Scientist: The binder covers a surface of the Halobacterial output domain-containing protein from Natronococcus that is mostly strands, with a little helix and loop, and rich in acidic side chains.

The target sequence is: MALETYRLEVQGSETGLDADVYDDEEMIEESTHVSYEDFDAAATEGAAEVSKNEAVTADVTDVDIQVQRDGTAFTFELLGDRETLATIRVDDEE

The starting minibinder, 94 residues long, is: SNFDFENLGRKLIKLKEYVERGKPKYYGQGILVRRKDGYVPIYVRVILESENDKKIIVIMKEELDEEDRKELYNYVLNRLKELFPDYEIEIIIQ

Folding the sequences together gives this model.
Amino acid sequence: MALETYRLEVQGSETGLDADVYDDEEMIEESTHVSYEDFDAAATEGAAEVSKNEAVTADVTDVDIQVQRDGTAFTFELLGDRETLATIRVDDEE
Amino acid sequence: SNFDFENLGRKLIKLKEYVERGKPKYYGQGILVRRKDGYVPIYVRVILESENDKKIIVIMKEELDEEDRKELYNYVLNRLKELFPDYEIEIIIQ
Repeated sequence: MALETYRLEVQGSETGLDADVYDDEEMIEESTHVSYEDFDAAATEGAAEVSKNEAVTADVTDVDIQVQRDGTAFTFELLGDRETLATIRVDDEE
Repeated sequence: SNFDFENLGRKLIKLKEYVERGKPKYYGQGILVRRKDGYVPIYVRVILESENDKKIIVIMKEELDEEDRKELYNYVLNRLKELFPDYEIEIIIQ
């Protein structure tokens, strides 16, 4: 096993949020999407301009992306071997 | 099979562990289902409205030929029924 750098990227669109995890060669490892329609919410003004990144170096076997609804916010977590490595929060009050 | 069901099975087992740990009202996970010539994304949403209203919704993109789509659909459905026997399972092809 070896240390690798993973990058969690969250980008907004008119219909929702896309979250992707890349390895240090910019190869995609996991991806998810959250639709605003599923939360009975109008698109947040400026949501298409959301672009957030977090990088973490970890010695893990597998990575996952998970999302939870927290009030008016979406919290995306990059997990490595069942532990949270990075978190990106997108709040529609921003 | 063109799909790496060993990898997918491990991710579904981890999904169960995450859901049982947190028991959130809304929880989502994206999975890039690995295959020989690329990835097929599925989006899993776990909705726990009450003890008597538990649902898992899987959104599966319609970009596979009929044989591959049936194989993936059946694997995901059967595995989720095993892992979440008390949940209503719905797979939506988009």

Colleague: None of these binders has been made or tested, so every structure and binding effect is a prediction.

Scientist: Binder Lys14, in the first helix, forms salt bridges with target Asp62 and Asp64 and rests against Arg82. Does K14N make it bind better?

Colleague: Yes, predicted binding goes up, and this becomes the working design. Asn14 hydrogen-bonds to target Asp64 and Arg82, still resting against the latter. Binder Tyr18 gains contact with target Asp64, while binder Tyr26 loses target Phe39. A neutral amide may suit a spot bordered by both charges.

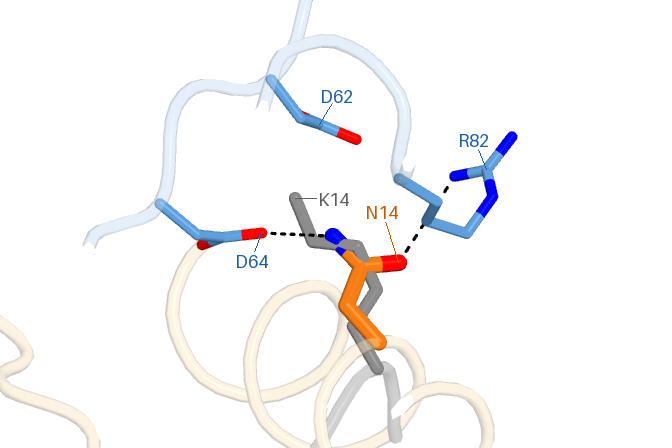
K14N beside target Asp62, Asp64 and Arg82, with the old side chain gray, the new one orange and target residues blue. The close-ups each come from a single predicted structure, whose polar contacts are dashed; the text follows the consensus of the predictions, so the two can differ.

Scientist: In the same helix, binder Lys11 pairs with target Glu30 and Asp64 and hydrogen-bonds to the Val63 backbone, while binder Glu17 pairs with target Arg82. What do K11G and E17K together do to binding?

Colleague: They weaken predicted binding greatly, leaving no reliable bound arrangement. Lost salt bridges, a helix loosened by glycine and a lysine facing arginine could all contribute, but the two replacements cannot be separated.

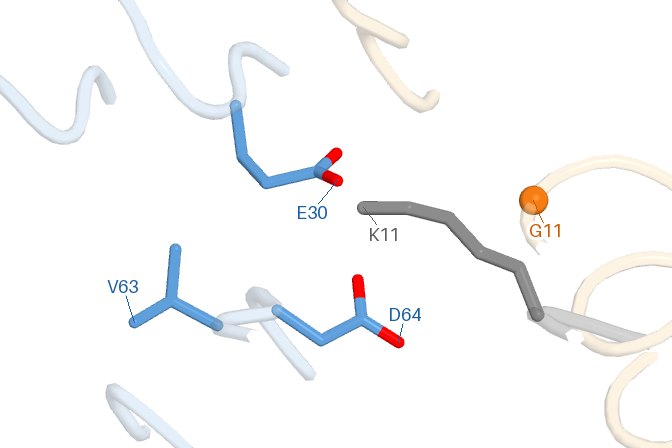
K11G with target Glu30, Val63 and Asp64.

Scientist: Binder Asn14 hydrogen-bonds to target Asp64 and Arg82. Verdict on N14E?

Colleague: Strongly detrimental in the prediction, so asparagine stays. The binder cannot be placed with confidence. Repulsion from target Asp62 and Asp64 probably outweighs any attraction between the glutamate and target Arg82.

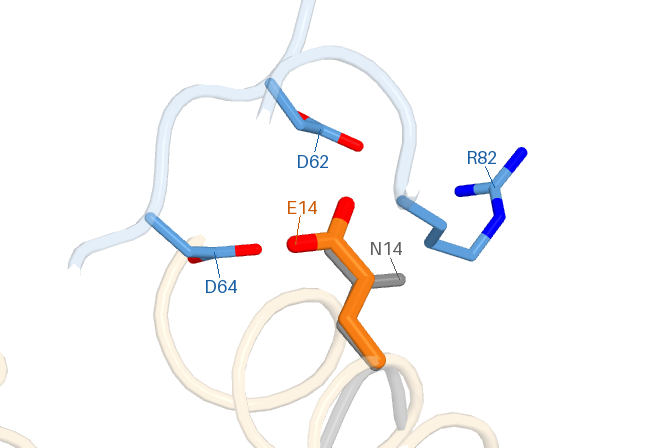
N14E overlaid on the earlier pose, with target Asp62, Asp64 and Arg82.

Scientist: On the binder's first strand, Gln29 lies against target Gln66 and hydrogen-bonds to it. Does Q29R improve binding?

Colleague: No, this candidate is predicted to bind far worse. No dependable complex emerges, so there are no contacts to explain why arginine fares badly in this particular sequence.

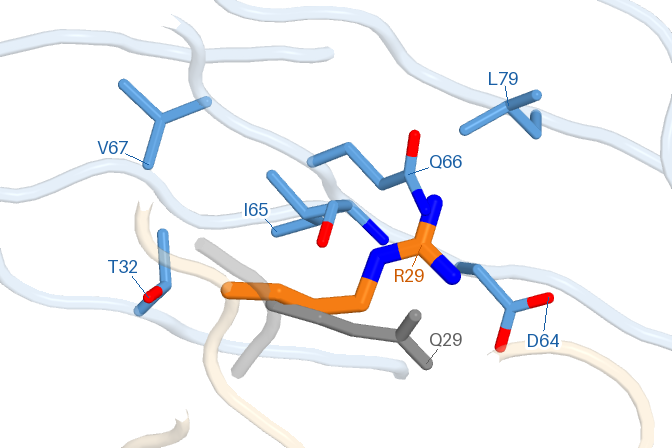
Q29R overlaid on the earlier pose, with target residues including Asp64, Ile65 and Gln66.

Scientist: Binder Gln29 keeps its bond to target Gln66, then. What does Q29H do?

Colleague: It strengthens modelled binding and is carried forward. His29 lies against target Asp64 and Gln66, and binder Tyr26 regains target Phe39. The ring may fit well enough to offset the losses: the Gln66 hydrogen bond, binder Glu17's salt bridge to target Arg82, and binder Gly30's backbone bond to target Thr32.

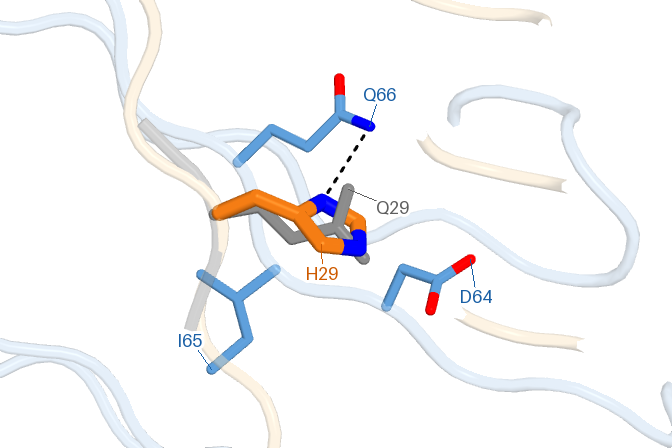
Q29H with target Asp64, Ile65 and Gln66.

Scientist: Binder Gly28 bonds backbone to backbone with target Val67, and neighboring His29 touches target Asp64 and Gln66. Verdict on G28Q with H29R?

Colleague: Beneficial, by prediction, and both enter the working design. Gln28 keeps the backbone bond, hydrogen-bonds to target Thr32 and the His33 backbone, and touches Phe39. Arg29 forms a salt bridge with target Asp64 and a hydrogen bond with Gln66. Binder Glu17 recovers its salt bridge, though binder Lys11 loses packing against target Glu30 and binder Asn14 loses its bond to target Asp64.

Only Gln28 distinguishes this from the earlier Q29R candidate, so it makes arginine workable, perhaps by anchoring the strand. Whether arginine beats histidine beside it is unknown.

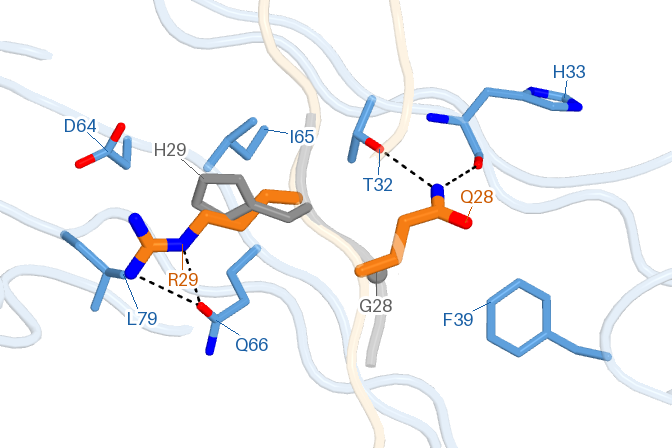
G28Q and H29R with target residues including Thr32, His33, Phe39, Asp64 and Gln66.

Scientist: Asn7, in the binder's first helix, has no consistent contact with the target. Does N7R help?

Colleague: No, computed binding stays about the same, and Asn7 remains. Arg7 reaches the target's Glu29 backbone and forms a salt bridge with Glu30. The cost of immobilizing a flexible side chain and stripping away its water may cancel the gain.

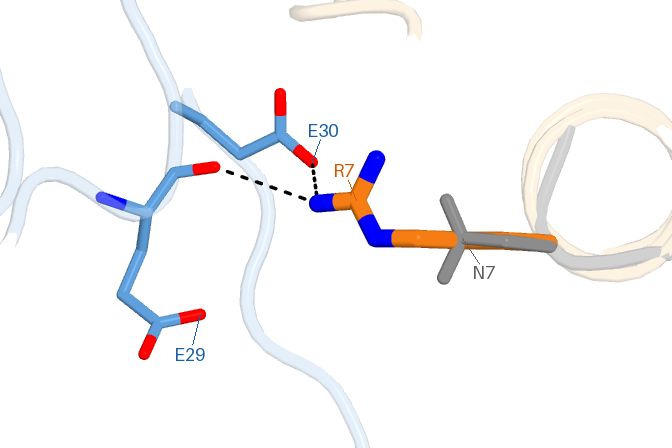
N7R with target Glu29 and Glu30.

Scientist: Tyr43, on the binder's second strand, leans on target Thr32 and His33. What does Y43E do to binding?

Colleague: It strengthens predicted binding and joins the working design. Glu43 still touches target Thr32 and now hydrogen-bonds to it and to the His33 backbone. This patch seems to reward a well-placed hydrogen-bond acceptor over aromatic packing.

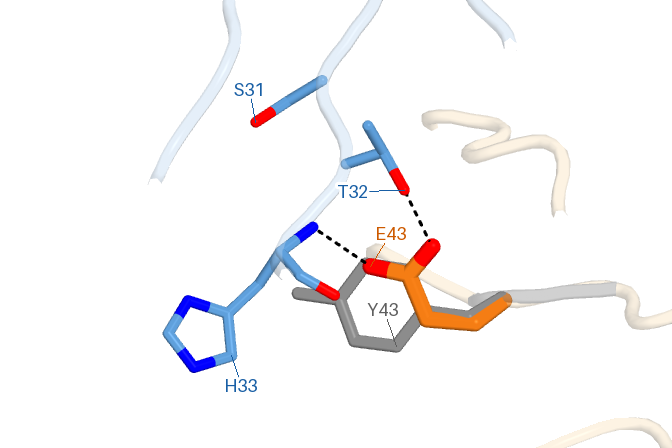
Y43E with target Ser31, Thr32 and His33.

Scientist: Binder Tyr27, on the first strand, currently sits against target Gln66. Verdict on Y27A?

Colleague: Neutral in the prediction, so tyrosine is retained. Ala27 still touches target Gln66. Binder Lys11 and Tyr18 gain contacts with target Glu30 and Gln68 respectively, while binder Pro24 and Gln28 lose theirs with target Gln68 and Phe39. The ring appears dispensable, or these shifts compensate for it.

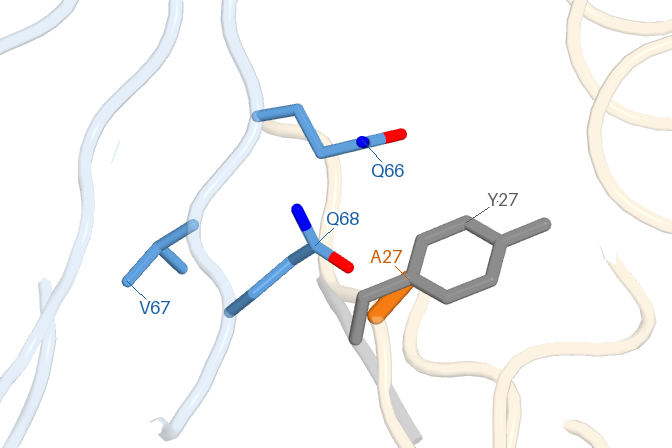
Y27A with target Gln66, Val67 and Gln68.

Scientist: Further along that strand, binder Leu32 nestles against target Ile28, Glu30 and Ser31, and its backbone hydrogen-bonds to Glu30. Is binding better with L32P?

Colleague: No, it is predicted to be far worse, with no convincing bound position. Proline lacks a backbone amide hydrogen and fits strands poorly, so it probably disrupts both the bond and the local shape.

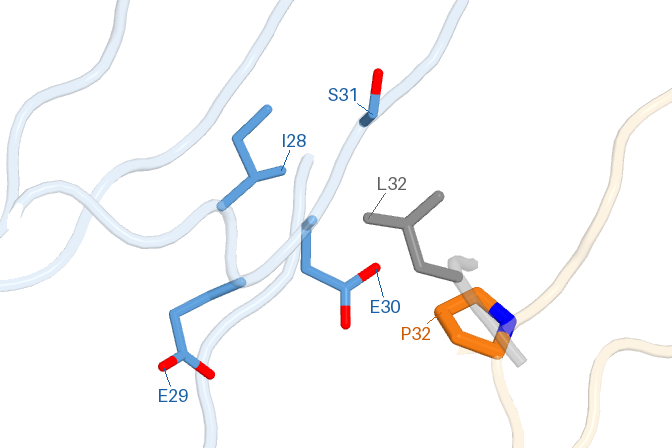
L32P with target Ile28, Glu29, Glu30 and Ser31.

Scientist: Binder Pro24, in the loop before the first strand, touches target Gln68. What does P24I do?

Colleague: It sharply weakens expected binding, and the binder's placement becomes uncertain. Proline restricts the backbone, and may hold this loop in a shape that presents the strand to the target.

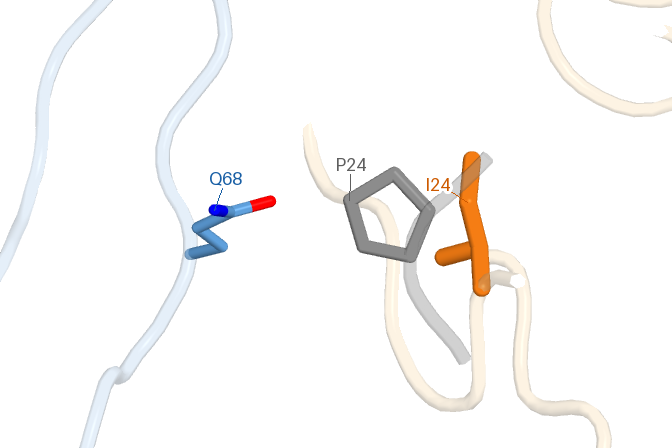
P24I overlaid on the earlier pose, with target Gln68.

Scientist: And the verdict on P24L, replacing that same binder proline against target Gln68?

Colleague: Strongly detrimental, as modelled. Leu24 still touches target Gln68, but binder Arg34 loses a salt bridge with target Glu29. Both replacements suggest that proline's geometry matters more than its hydrophobic surface.

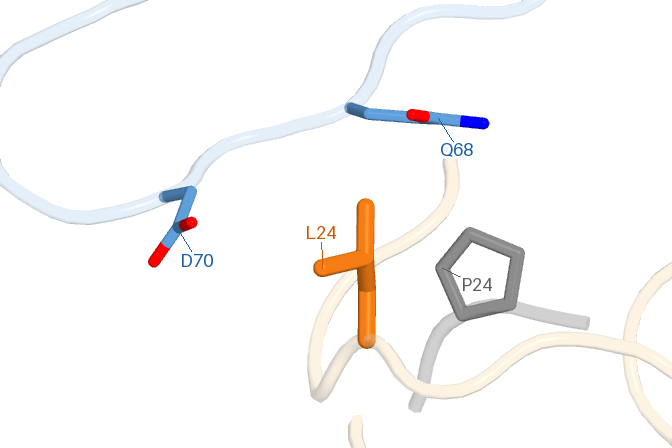
P24L with target Gln68 and Asp70.

Scientist: Binder Glu43 hydrogen-bonds to target Thr32 and the His33 backbone. Does E43H improve binding?

Colleague: No, predicted binding is worse. His43 keeps the bond and packing with target Thr32 but misses the His33 backbone. A carboxylate, with its two accepting oxygens, probably serves both partners better than histidine or tyrosine can.

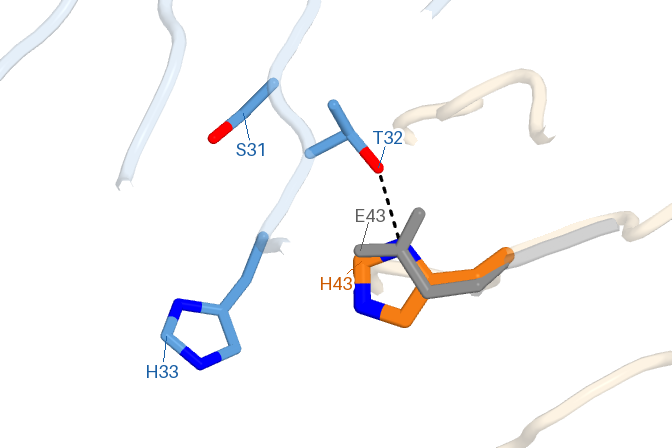
E43H with target Ser31, Thr32 and His33.

Scientist: Binder Gln28 also bonds to target Thr32 and the His33 backbone, while touching Phe39 and Val67. What does Q28I do to binding?

Colleague: It weakens computed binding greatly. Ile28 retains contact with target Phe39 and the backbone bond to Val67, but its side chain cannot hydrogen-bond. Binder Arg29 loses its salt bridge to target Asp64, and binder Arg34 and Glu43 lose bonds to the target's Glu29 backbone and Thr32 respectively. Glutamine seems to support a wider polar network.

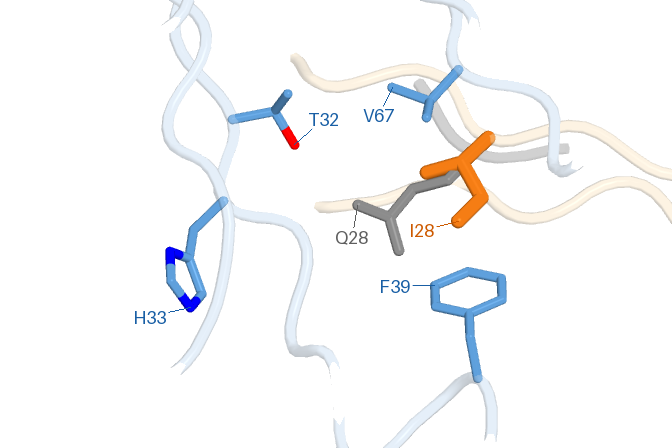
Q28I with target Thr32, His33, Phe39 and Val67.

Scientist: Back to binder Leu32, lying against target Ile28, Glu30 and Ser31. Verdict on L32K?

Colleague: Highly detrimental to predicted binding. Lys32 forms a salt bridge and a hydrogen bond with target Glu29, touches Glu30 and bonds through its backbone to Asp64, but leaves Ile28 and Ser31. The binder's helix gains contacts with target Asp62 and Arg82, yet binder Lys11 loses its bond to target Val63, and binder Arg29 its bridge to target Asp64. New polar contacts apparently cannot replace leucine's hydrophobic fit.

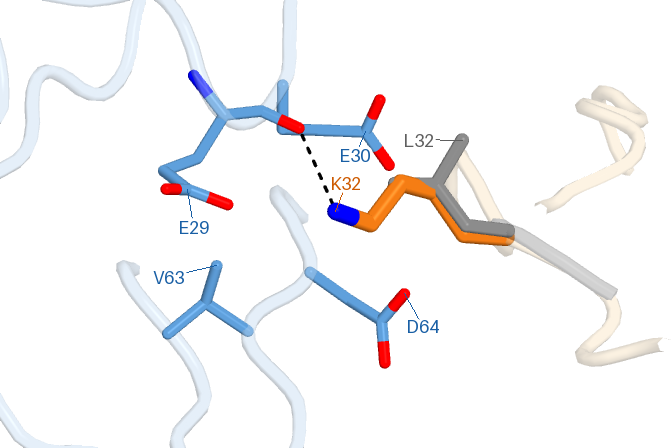
L32K with target Glu29, Glu30, Val63 and Asp64, the old binder overlaid on the new pose.

Scientist: On the binder's first strand, Tyr27 touches target Gln66, and Ile31 only grazes target Glu30 and Ser31. Do Y27K and I31V together help?

Colleague: No, modelled binding is far worse, and the binder sits differently. Lys27 forms a salt bridge with target Glu25 and pairs backbones with Ile28, while Val31 brushes target Thr61 and Asp62. Since alanine is tolerated at position 27, losing the ring is an unlikely sole cause. The new charge, the valine or both could be responsible.

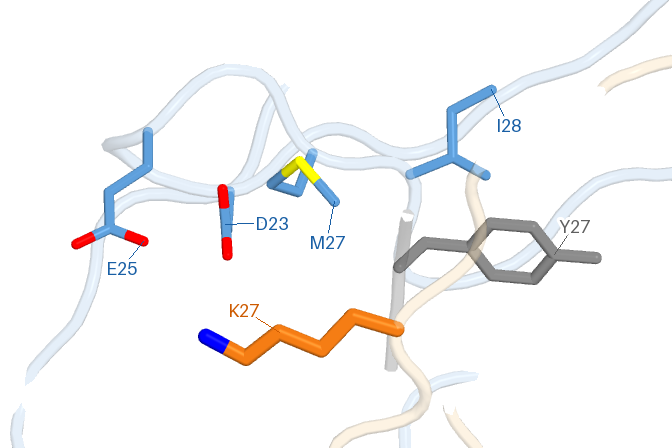
Y27K with target Asp23, Glu25, Met27 and Ile28, the old binder overlaid on the new pose.

Scientist: Arg21, in the binder's first helix, makes only glancing contact with target Arg82. What does R21P do?

Colleague: It weakens predicted binding severely. Pro21 has no persistent target contact. Binder Tyr18 loses its hydrogen bond to target Gln66, binder Gln28 its packing against target Val67, and binder Gly30 its backbone pairing with target Ile65. Proline probably distorts the helix, disturbing the interface beyond it.

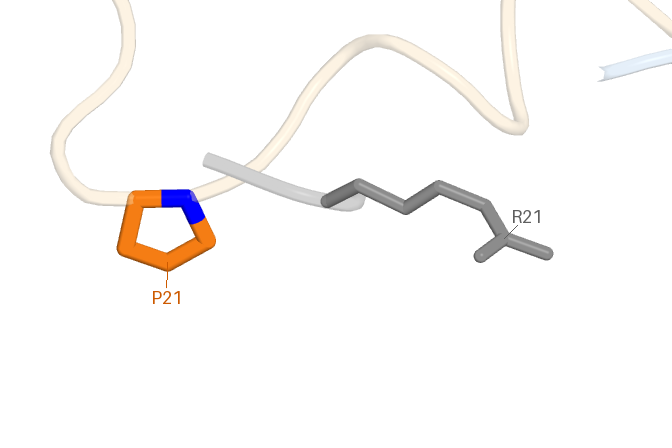
R21P, with the old binder overlaid on the new pose and no target residue near enough to draw.

Scientist: Which design comes out best overall?

Colleague: The working design carrying K14N, G28Q, Q29R and Y43E, with position 29 reached by way of histidine. It is predicted to bind far better than the start, and its interface is modelled with confidence.

Its sequence is: SNFDFENLGRKLINLKEYVERGKPKYYQRGILVRRKDGYVPIEVRVILESENDKKIIVIMKEELDEEDRKELYNYVLNRLKELFPDYEIEIIIQ

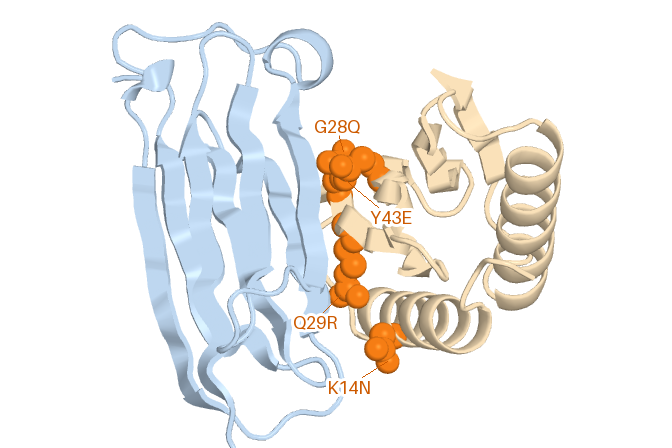
The whole final complex, with the target pale blue, the binder pale orange and side chains that differ from the start as orange spheres.

Scientist: So what does this target want from a binder?

Colleague: The predictions favor a strand whose backbone, at binder positions 28 and 30, pairs with target Val67 and Ile65. They favor hydrogen-bonding side chains, Gln28 and Glu43, facing target Thr32 and His33, and a hydrophobic Leu32 against target Ile28. Binder Arg29 suits target Asp64 and Gln66 when Gln28 accompanies it.

Around that center, the modelled charges are complementary: binder Arg10, Lys11, Arg34 and Arg45 meet target acids, and binder Glu17 meets target Arg82, though none is assessed alone. Neutral asparagine is preferred at binder position 14 and proline at 24, while Ala27 or Arg7 makes little difference.

In the binder, the predictions argue against an acid at 14, isoleucine at 28, lysine at 32, proline at 21 or 32, and the pairs K11G with E17K and Y27K with I31V. They favor preserving the strand's shape and hydrogen-bond network over simply adding salt bridges.